The target is a LexA repressor DNA-binding domain-containing protein from Pseudomonas.

Target sequence: MPNEQEADMANDLTEGQRKVLLAVEAFMHENLYPPTRAELAEVLGMASHNGPQEHLVALEKKGYVKLIPGTARGIQVLRSSS

Starting nanobody sequence: AVQLQASGGGFVQPGGSLRLSCAASGFNFNVAGMGWFRQAPGKEREFVSYILVVVGLTYYADSVKGRFTISRDNSKNTVYLQMNSLRAEDTATYYCAKKLRLTAPIRPENFYYWGQGTQVTVSS

Predicted starting complex, target first:
């Protein structure tokens, strides 16, 4: 059900999705370019590159990122966590 | 200038508790990785605990898991180490430090801007 704050609707990100978005933003703050999936997994202590990818796909569906195929650093933040 | 100030050390009996604090300034605390290390006389500095501040993700050395808890307060730019069930082997100078790069391994050589240590002594 939409409400008067549809654009500010409570963030529907899972904890894992929120952590991935925050880690992407922190990495970009440090490096001025997006992380690879391997770098995200390392930052977040995940055992596999699949962990960040699953969350990134969900973030894209929810409009927080655009995933650009064919490049290792193909993450574009569209809507910041702040 | 980057500054880290560790405090909260002291003398305590085995089984006791202490809470260390590390006040930080001079960098963007909210996106930092912060660590606690310790060094006993005649030993190399060893990893104790780490926190990725932005998400609250934590890591612990096996020797302290279940007894120590790292946390942060972003409004005070401060990291804490709650130390419970203290043992004689926890006696050391405890240091806090900032990790140079978020992707670097959690090892002493990848930390920068070491604070002054605070002494923790656990003795009967």
């Amino acid at each position: 059900m939409p409400n008067e704050q549809e654009a500010d609707m409570a963030n529907d990100l899972t904890e894992g999705q929120r952590k991935v978005l925050l880690a992407v933003e922190a990495f970009m703050h440090e490096n001025l370019y997006p992380p690879t999936r391997a770098e995200l997994a390392e930052v977040l202590g995940m055992a596999s590159h699949n962990g960040p990818q699953e969350h990134l796909v969900a973030l894209e569906k929810k409009g927080y990122v655009k995933l650009i195929p064919g490049t290792a650093r193909g993450i574009q933040v569209l809507r910041s966590s702040s | 200038a980057v500054q880290l100030q560790a405090s909260g050390g002291g003398f305590v009996q085995p089984g006791g508790s202490l809470r260390l604090s590390c006040a930080a300034s001079g960098f963007n605390f909210n996106v930092a990785g912060m660590g606690w290390f310790r060094q006993a006389p005649g030993k190399e500095r060893e990893f104790v605990s780490y926190i990725l501040v932005v998400v609250g993700l934590t890591y612990y050395a096996d020797s302290v898991k279940g007894r120590f808890t790292i946390s942060r307060d972003n409004s005070k730019n401060t990291v804490y180490l709650q130390m419970n069930s203290l043992r004689a082997e926890d006696t050391a100078t405890y240091y806090c430090a900032k990790k140079l790069r978020l992707t670097a391994p959690i090892r002493p050589e990848n930390f920068y801007y070491w604070g002054q240590g605070t002494q923790v002594t656990v003795s009967s």

All structures and changes in binding described here are computational predictions, and none has been checked by experiment.

On a quick pass, V55E is predicted to hurt binding badly. Binder Val55 (numbering is sequential along each chain) sits in CDR2, against target Lys19 and Leu22. Glutamate might in principle pair with the lysine, but the mutant has no reliably modelled complex, perhaps because a charge is costly to bury beside leucine. The starting design remains the incumbent.

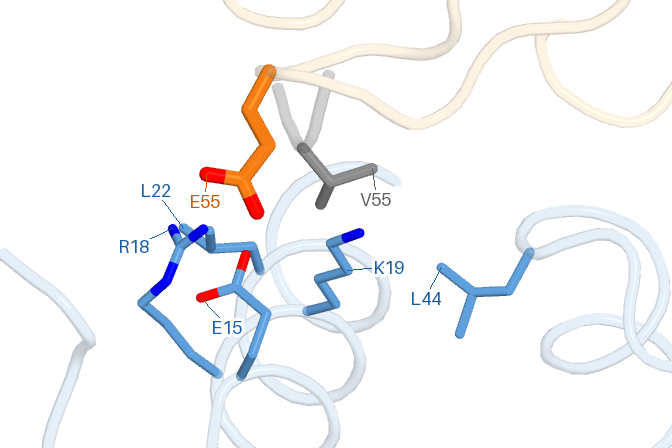
V55E overlaid on the earlier pose near target Glu15, Arg18, Lys19, Leu22 and Leu44, with the old side chain gray, the new one orange and target residues blue. Throughout, dashed lines are the polar contacts of just the one model drawn; some don't hold up in repeat predictions, and the text doesn't count them.

With L57F, the binder's predicted affinity falls steeply. Its Leu57, also in CDR2, rests on target Leu44, whereas the mutant cannot be placed with confidence. Both side chains are hydrophobic, so the likely difficulty is the size and shape of the ring.

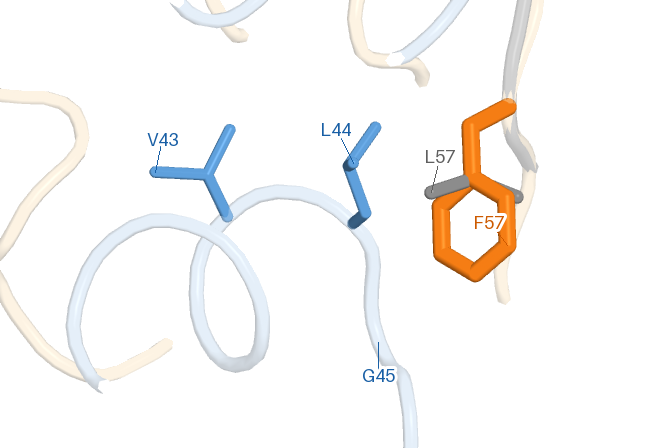
L57F overlaid on the earlier pose, with target Val43, Leu44 and Gly45.

After V55W, modelled binding moves far below the incumbent's. The valine's contacts with target Lys19 and Leu22 give way to an uncertain arrangement. Since both a charged and a bulky replacement fare poorly, this spot on the target helix seems to prefer something compact and nonpolar.

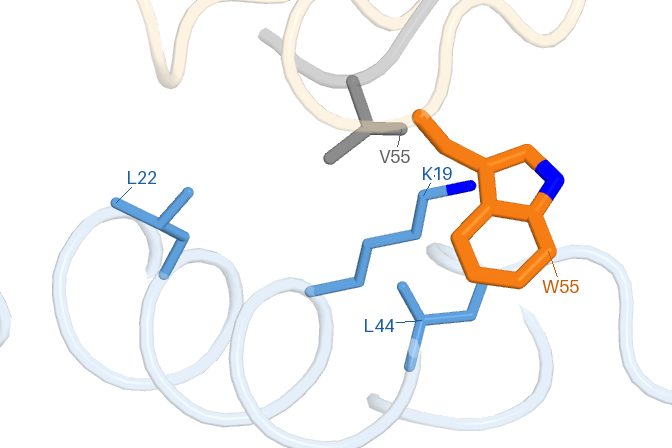
V55W beside target Lys19, Leu22 and Leu44.

For predicted binding, N30R/R101K is beneficial. Binder position 30, in CDR1, makes no lasting target contact as either asparagine or arginine. In CDR3, Arg101 hydrogen-bonds to target Asn31, while Lys101 only grazes target Glu30 and Asn31. Binder Asn28 also loses its hydrogen bond to target His29. These contacts do not explain the gain, and neither substitution can be credited alone. Both carry forward in the new incumbent.

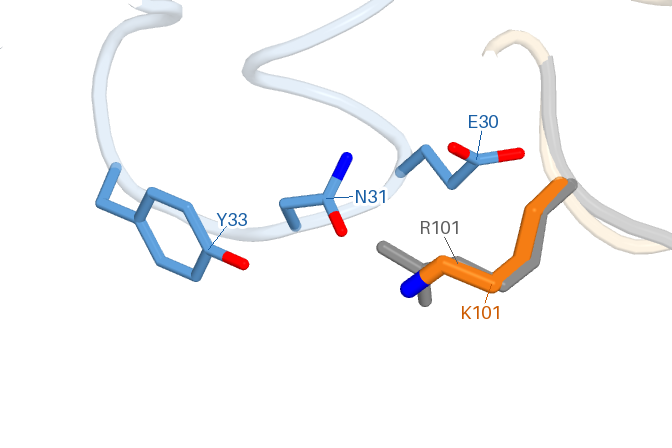
R101K near target Glu30, Asn31 and Tyr33.

K101H looks neutral for binding in the prediction. The binder's lysine brushes target Glu30 and Asn31, and histidine brushes only Glu30. Exchanging one marginal contact for another plausibly matters little, and the incumbent keeps Lys101.

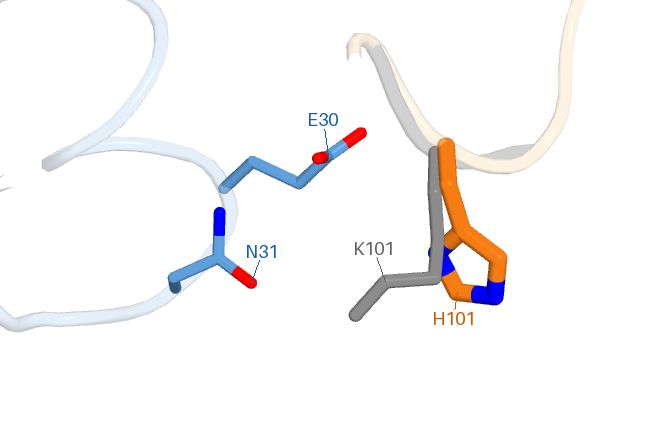
K101H near target Glu30 and Asn31.

When the binder takes T103W, its computed affinity drops sharply. Thr103 in CDR3 lies against target Phe27 and Glu39, both in helices. Tryptophan might seem a natural partner for phenylalanine, yet no dependable complex emerges, which suggests too little room for its fused rings.

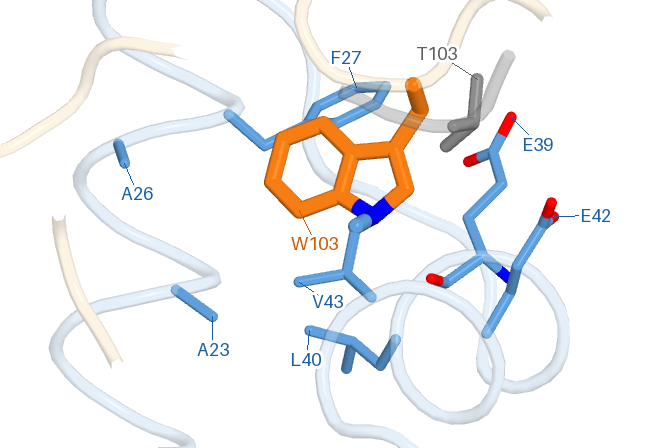
T103W among target Ala23, Ala26, Phe27, Glu39, Leu40, Glu42 and Val43.

Relative to the incumbent, K99H/K101L sends predicted binding far downward. Of these CDR3 lysines, Lys99 has no consistent target contact and Lys101 only skims target Glu30 and Asn31, but the mutant's placement becomes uncertain. Lost positive charge or an altered loop shape could be responsible. The contacts do not settle this, and the two substitutions cannot be judged separately.

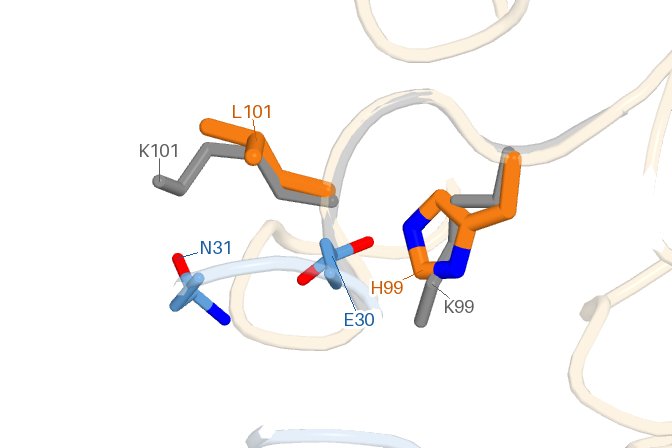
K99H/K101L overlaid on the earlier pose, with target Glu30 and Asn31.

Y59M is favorable for modelled binding. At this CDR2 position, tyrosine and methionine alike make only glancing contact with target Leu44 and Gly45. The differences appear elsewhere: binder Asn28 regains its hydrogen bond to target His29, and binder Val55 now reaches target Ala23. A flexible side chain at the rim may let the whole nanobody settle more closely. Met59 joins Arg30 and Lys101 in the incumbent.

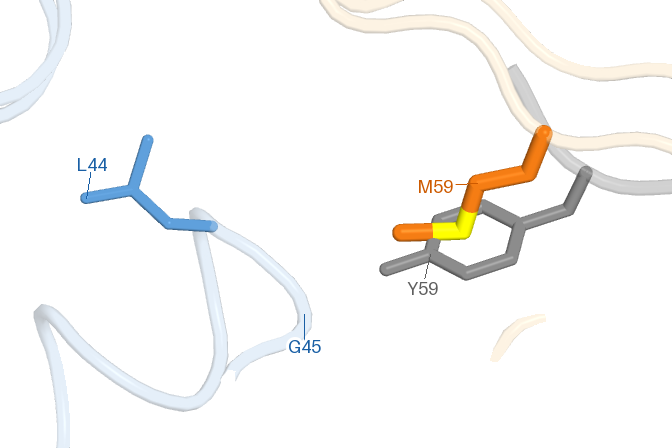
Y59M beside target Leu44 and Gly45.

L57W is expected to hurt binding greatly. The tryptophan keeps the leucine's contact with target Leu44 and extends to target Gly45, but binder Val55 loses target Ala23. As with phenylalanine here, a ring seems a poor fit, and a broader local contact may come at the expense of a neighbor's.

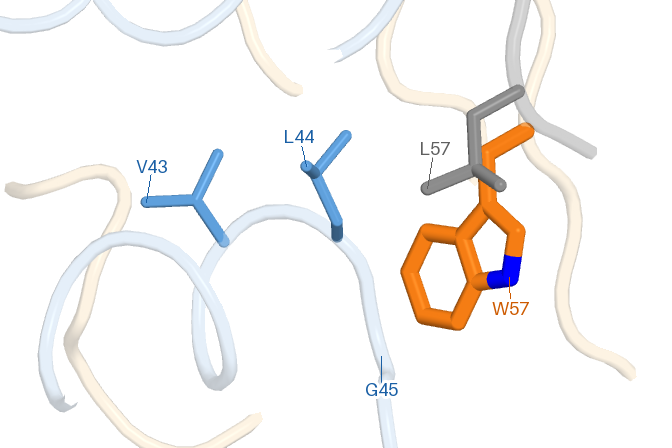
L57W beside target Val43, Leu44 and Gly45.

With T103Y in the binder, predicted affinity falls a long way. Threonine fits against target Phe27 and Glu39, while the tyrosine mutant has no trustworthy bound arrangement. Tyrosine retains a hydroxyl yet fares like tryptophan, pointing to bulk as the shared problem.

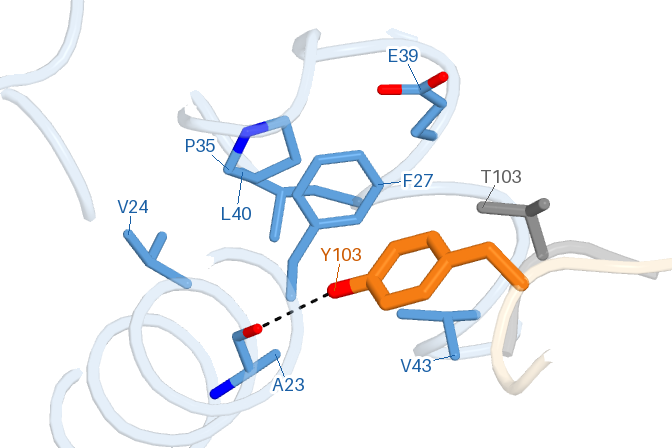
T103Y among target Ala23, Val24, Phe27, Pro35, Glu39, Leu40 and Val43.

Computed binding after M59F moves sharply downward from the incumbent. Phenylalanine keeps a faint contact with target Gly45 but not with Leu44, and binder Val55 parts from target Ala23. Both aromatic residues seen at binder position 59 rank below methionine and lack that Ala23 contact, consistent with a rigid ring hindering how CDR2 sits.

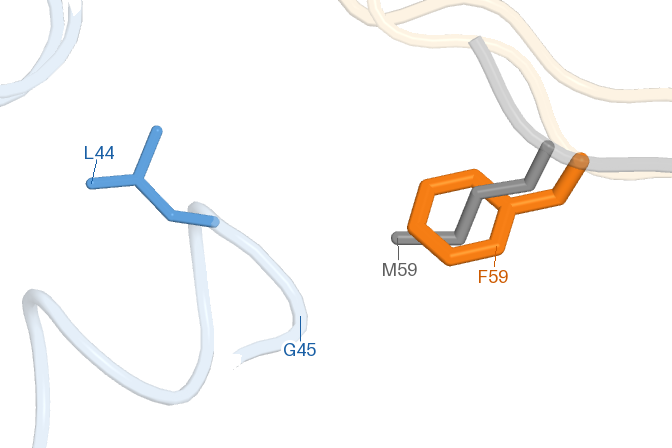
M59F beside target Leu44 and Gly45.

For predicted binding, L52Q is strongly detrimental. Leu52 in CDR2 only just reaches target Val43, yet with glutamine the complex can no longer be modelled reliably. So light a contact hardly explains the loss, though the leucine may help shape its own loop.

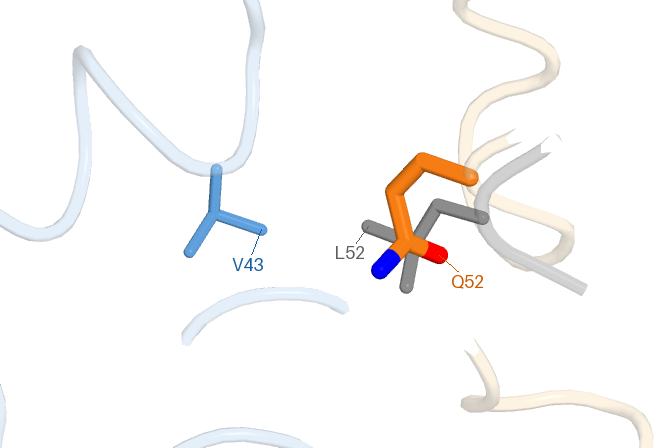
L52Q near target Val43.

L57E appears to hurt modelled binding, though less severely than the aromatic substitutions at this position. Glutamate trades the leucine's contact with target Leu44 for a salt bridge to target Lys19, and binder Val55 loses target Ala23. The ion pair apparently does not repay the lost nonpolar contacts, so Leu57 stays.

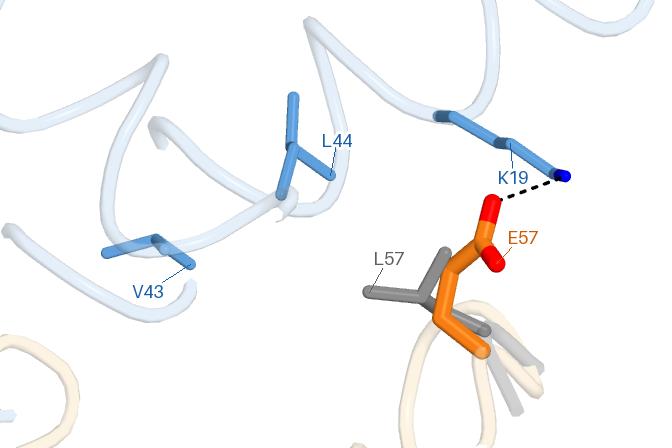
L57E with target Lys19, Val43 and Leu44.

Once the binder carries L102K, its expected affinity plunges. Leu102 in CDR3 nestles against target Ala26 and Glu30 and makes a backbone hydrogen bond to that glutamate. Although lysine offers a complementary charge, the mutant finds no convincing position on the target. The site probably depends more on leucine's branched, nonpolar shape than on charge pairing.

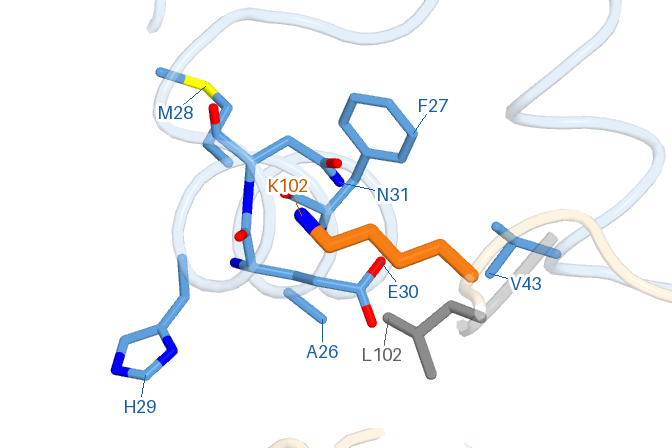
L102K overlaid on the earlier pose, with target Ala26 through Asn31 and Val43.

V31Y moves predicted binding upward relative to the incumbent. Binder Val31, in CDR1, meets target Ala26 and His29. Tyrosine preserves those contacts and extends along the helix to Glu25, while binder Thr103 gains target Glu42. Here there seems to be room for a ring to cover more of the target, and Tyr31 enters the incumbent.

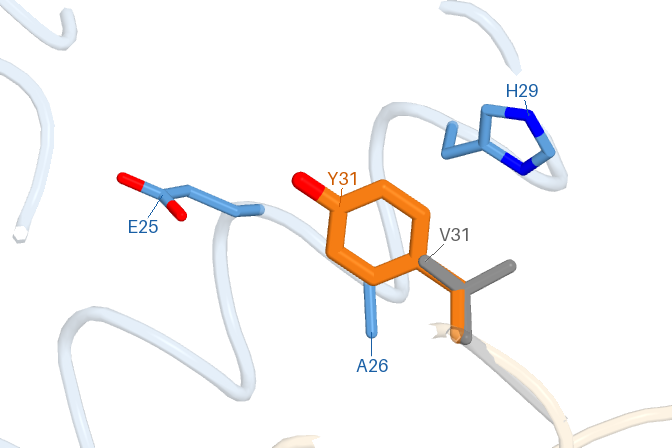
V31Y beside target Glu25, Ala26 and His29.

Y31I is highly detrimental to computed binding. Isoleucine, like valine, contacts target Ala26 and His29 but misses Glu25. Binder Asn28 also loses both its hydrogen bond and its packing with target His29, and binder Thr103 loses target Glu42. The tyrosine's reach may therefore help seat both CDR1 and CDR3, and it is retained.

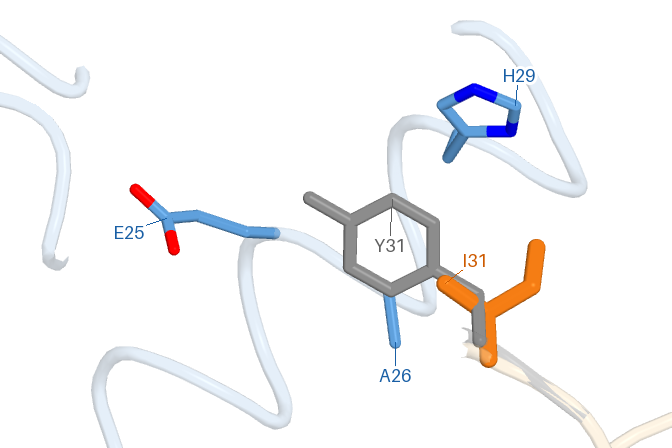
Y31I beside target Glu25, Ala26 and His29.

The best design of the series carries N30R/V31Y/Y59M/R101K. Its interface is modelled with confidence, and its predicted binding is far better than that of the start.

Final sequence: AVQLQASGGGFVQPGGSLRLSCAASGFNFRYAGMGWFRQAPGKEREFVSYILVVVGLTMYADSVKGRFTISRDNSKNTVYLQMNSLRAEDTATYYCAKKLKLTAPIRPENFYYWGQGTQVTVSS

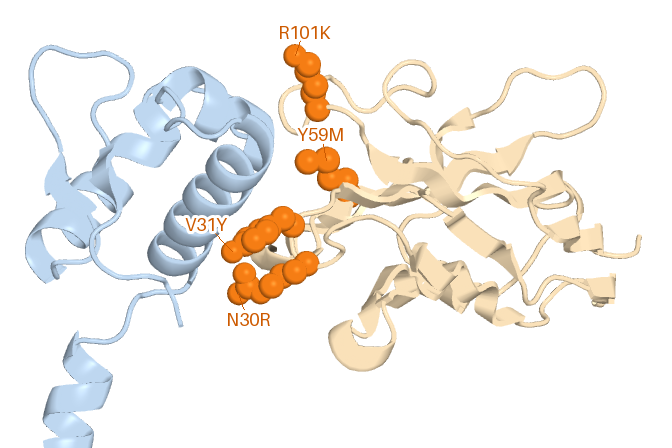
The whole final complex, with the target pale blue, the binder pale orange and the side chains of N30R/V31Y/Y59M/R101K as orange spheres.

The predictions favor a binder that lays closely fitted, uncharged side chains across the target's helices. In CDR1, Asn28 hydrogen-bonds to target His29, and position 31 does better with tyrosine, spanning target Glu25, Ala26 and His29, than with valine or isoleucine. CDR2 supplies aliphatic contacts: Val54 on target Leu22, Val55 on target Lys19, Leu22 and Ala23, and Leu57 on target Leu44. At its margin, Leu52 is worth keeping and flexible Met59 is preferred to a ring. In CDR3, Leu102 holds target Ala26 and Glu30, while small Thr103 fits against target Phe27, Glu39 and Glu42. Binder Arg30 and Lys101 are supported only as a pair, and histidine does about as well at 101.

The predictions argue against aromatic bulk at binder positions 55, 57, 59 and 103, against glutamine at 52, and against the combination K99H/K101L. They also disfavor glutamate at 55 or 57 and lysine at 102, even with an opposite charge nearby on the target. Among the substitutions tried, a ring improves predicted binding only at binder position 31, where it extends the interface while leaving the other contacts intact.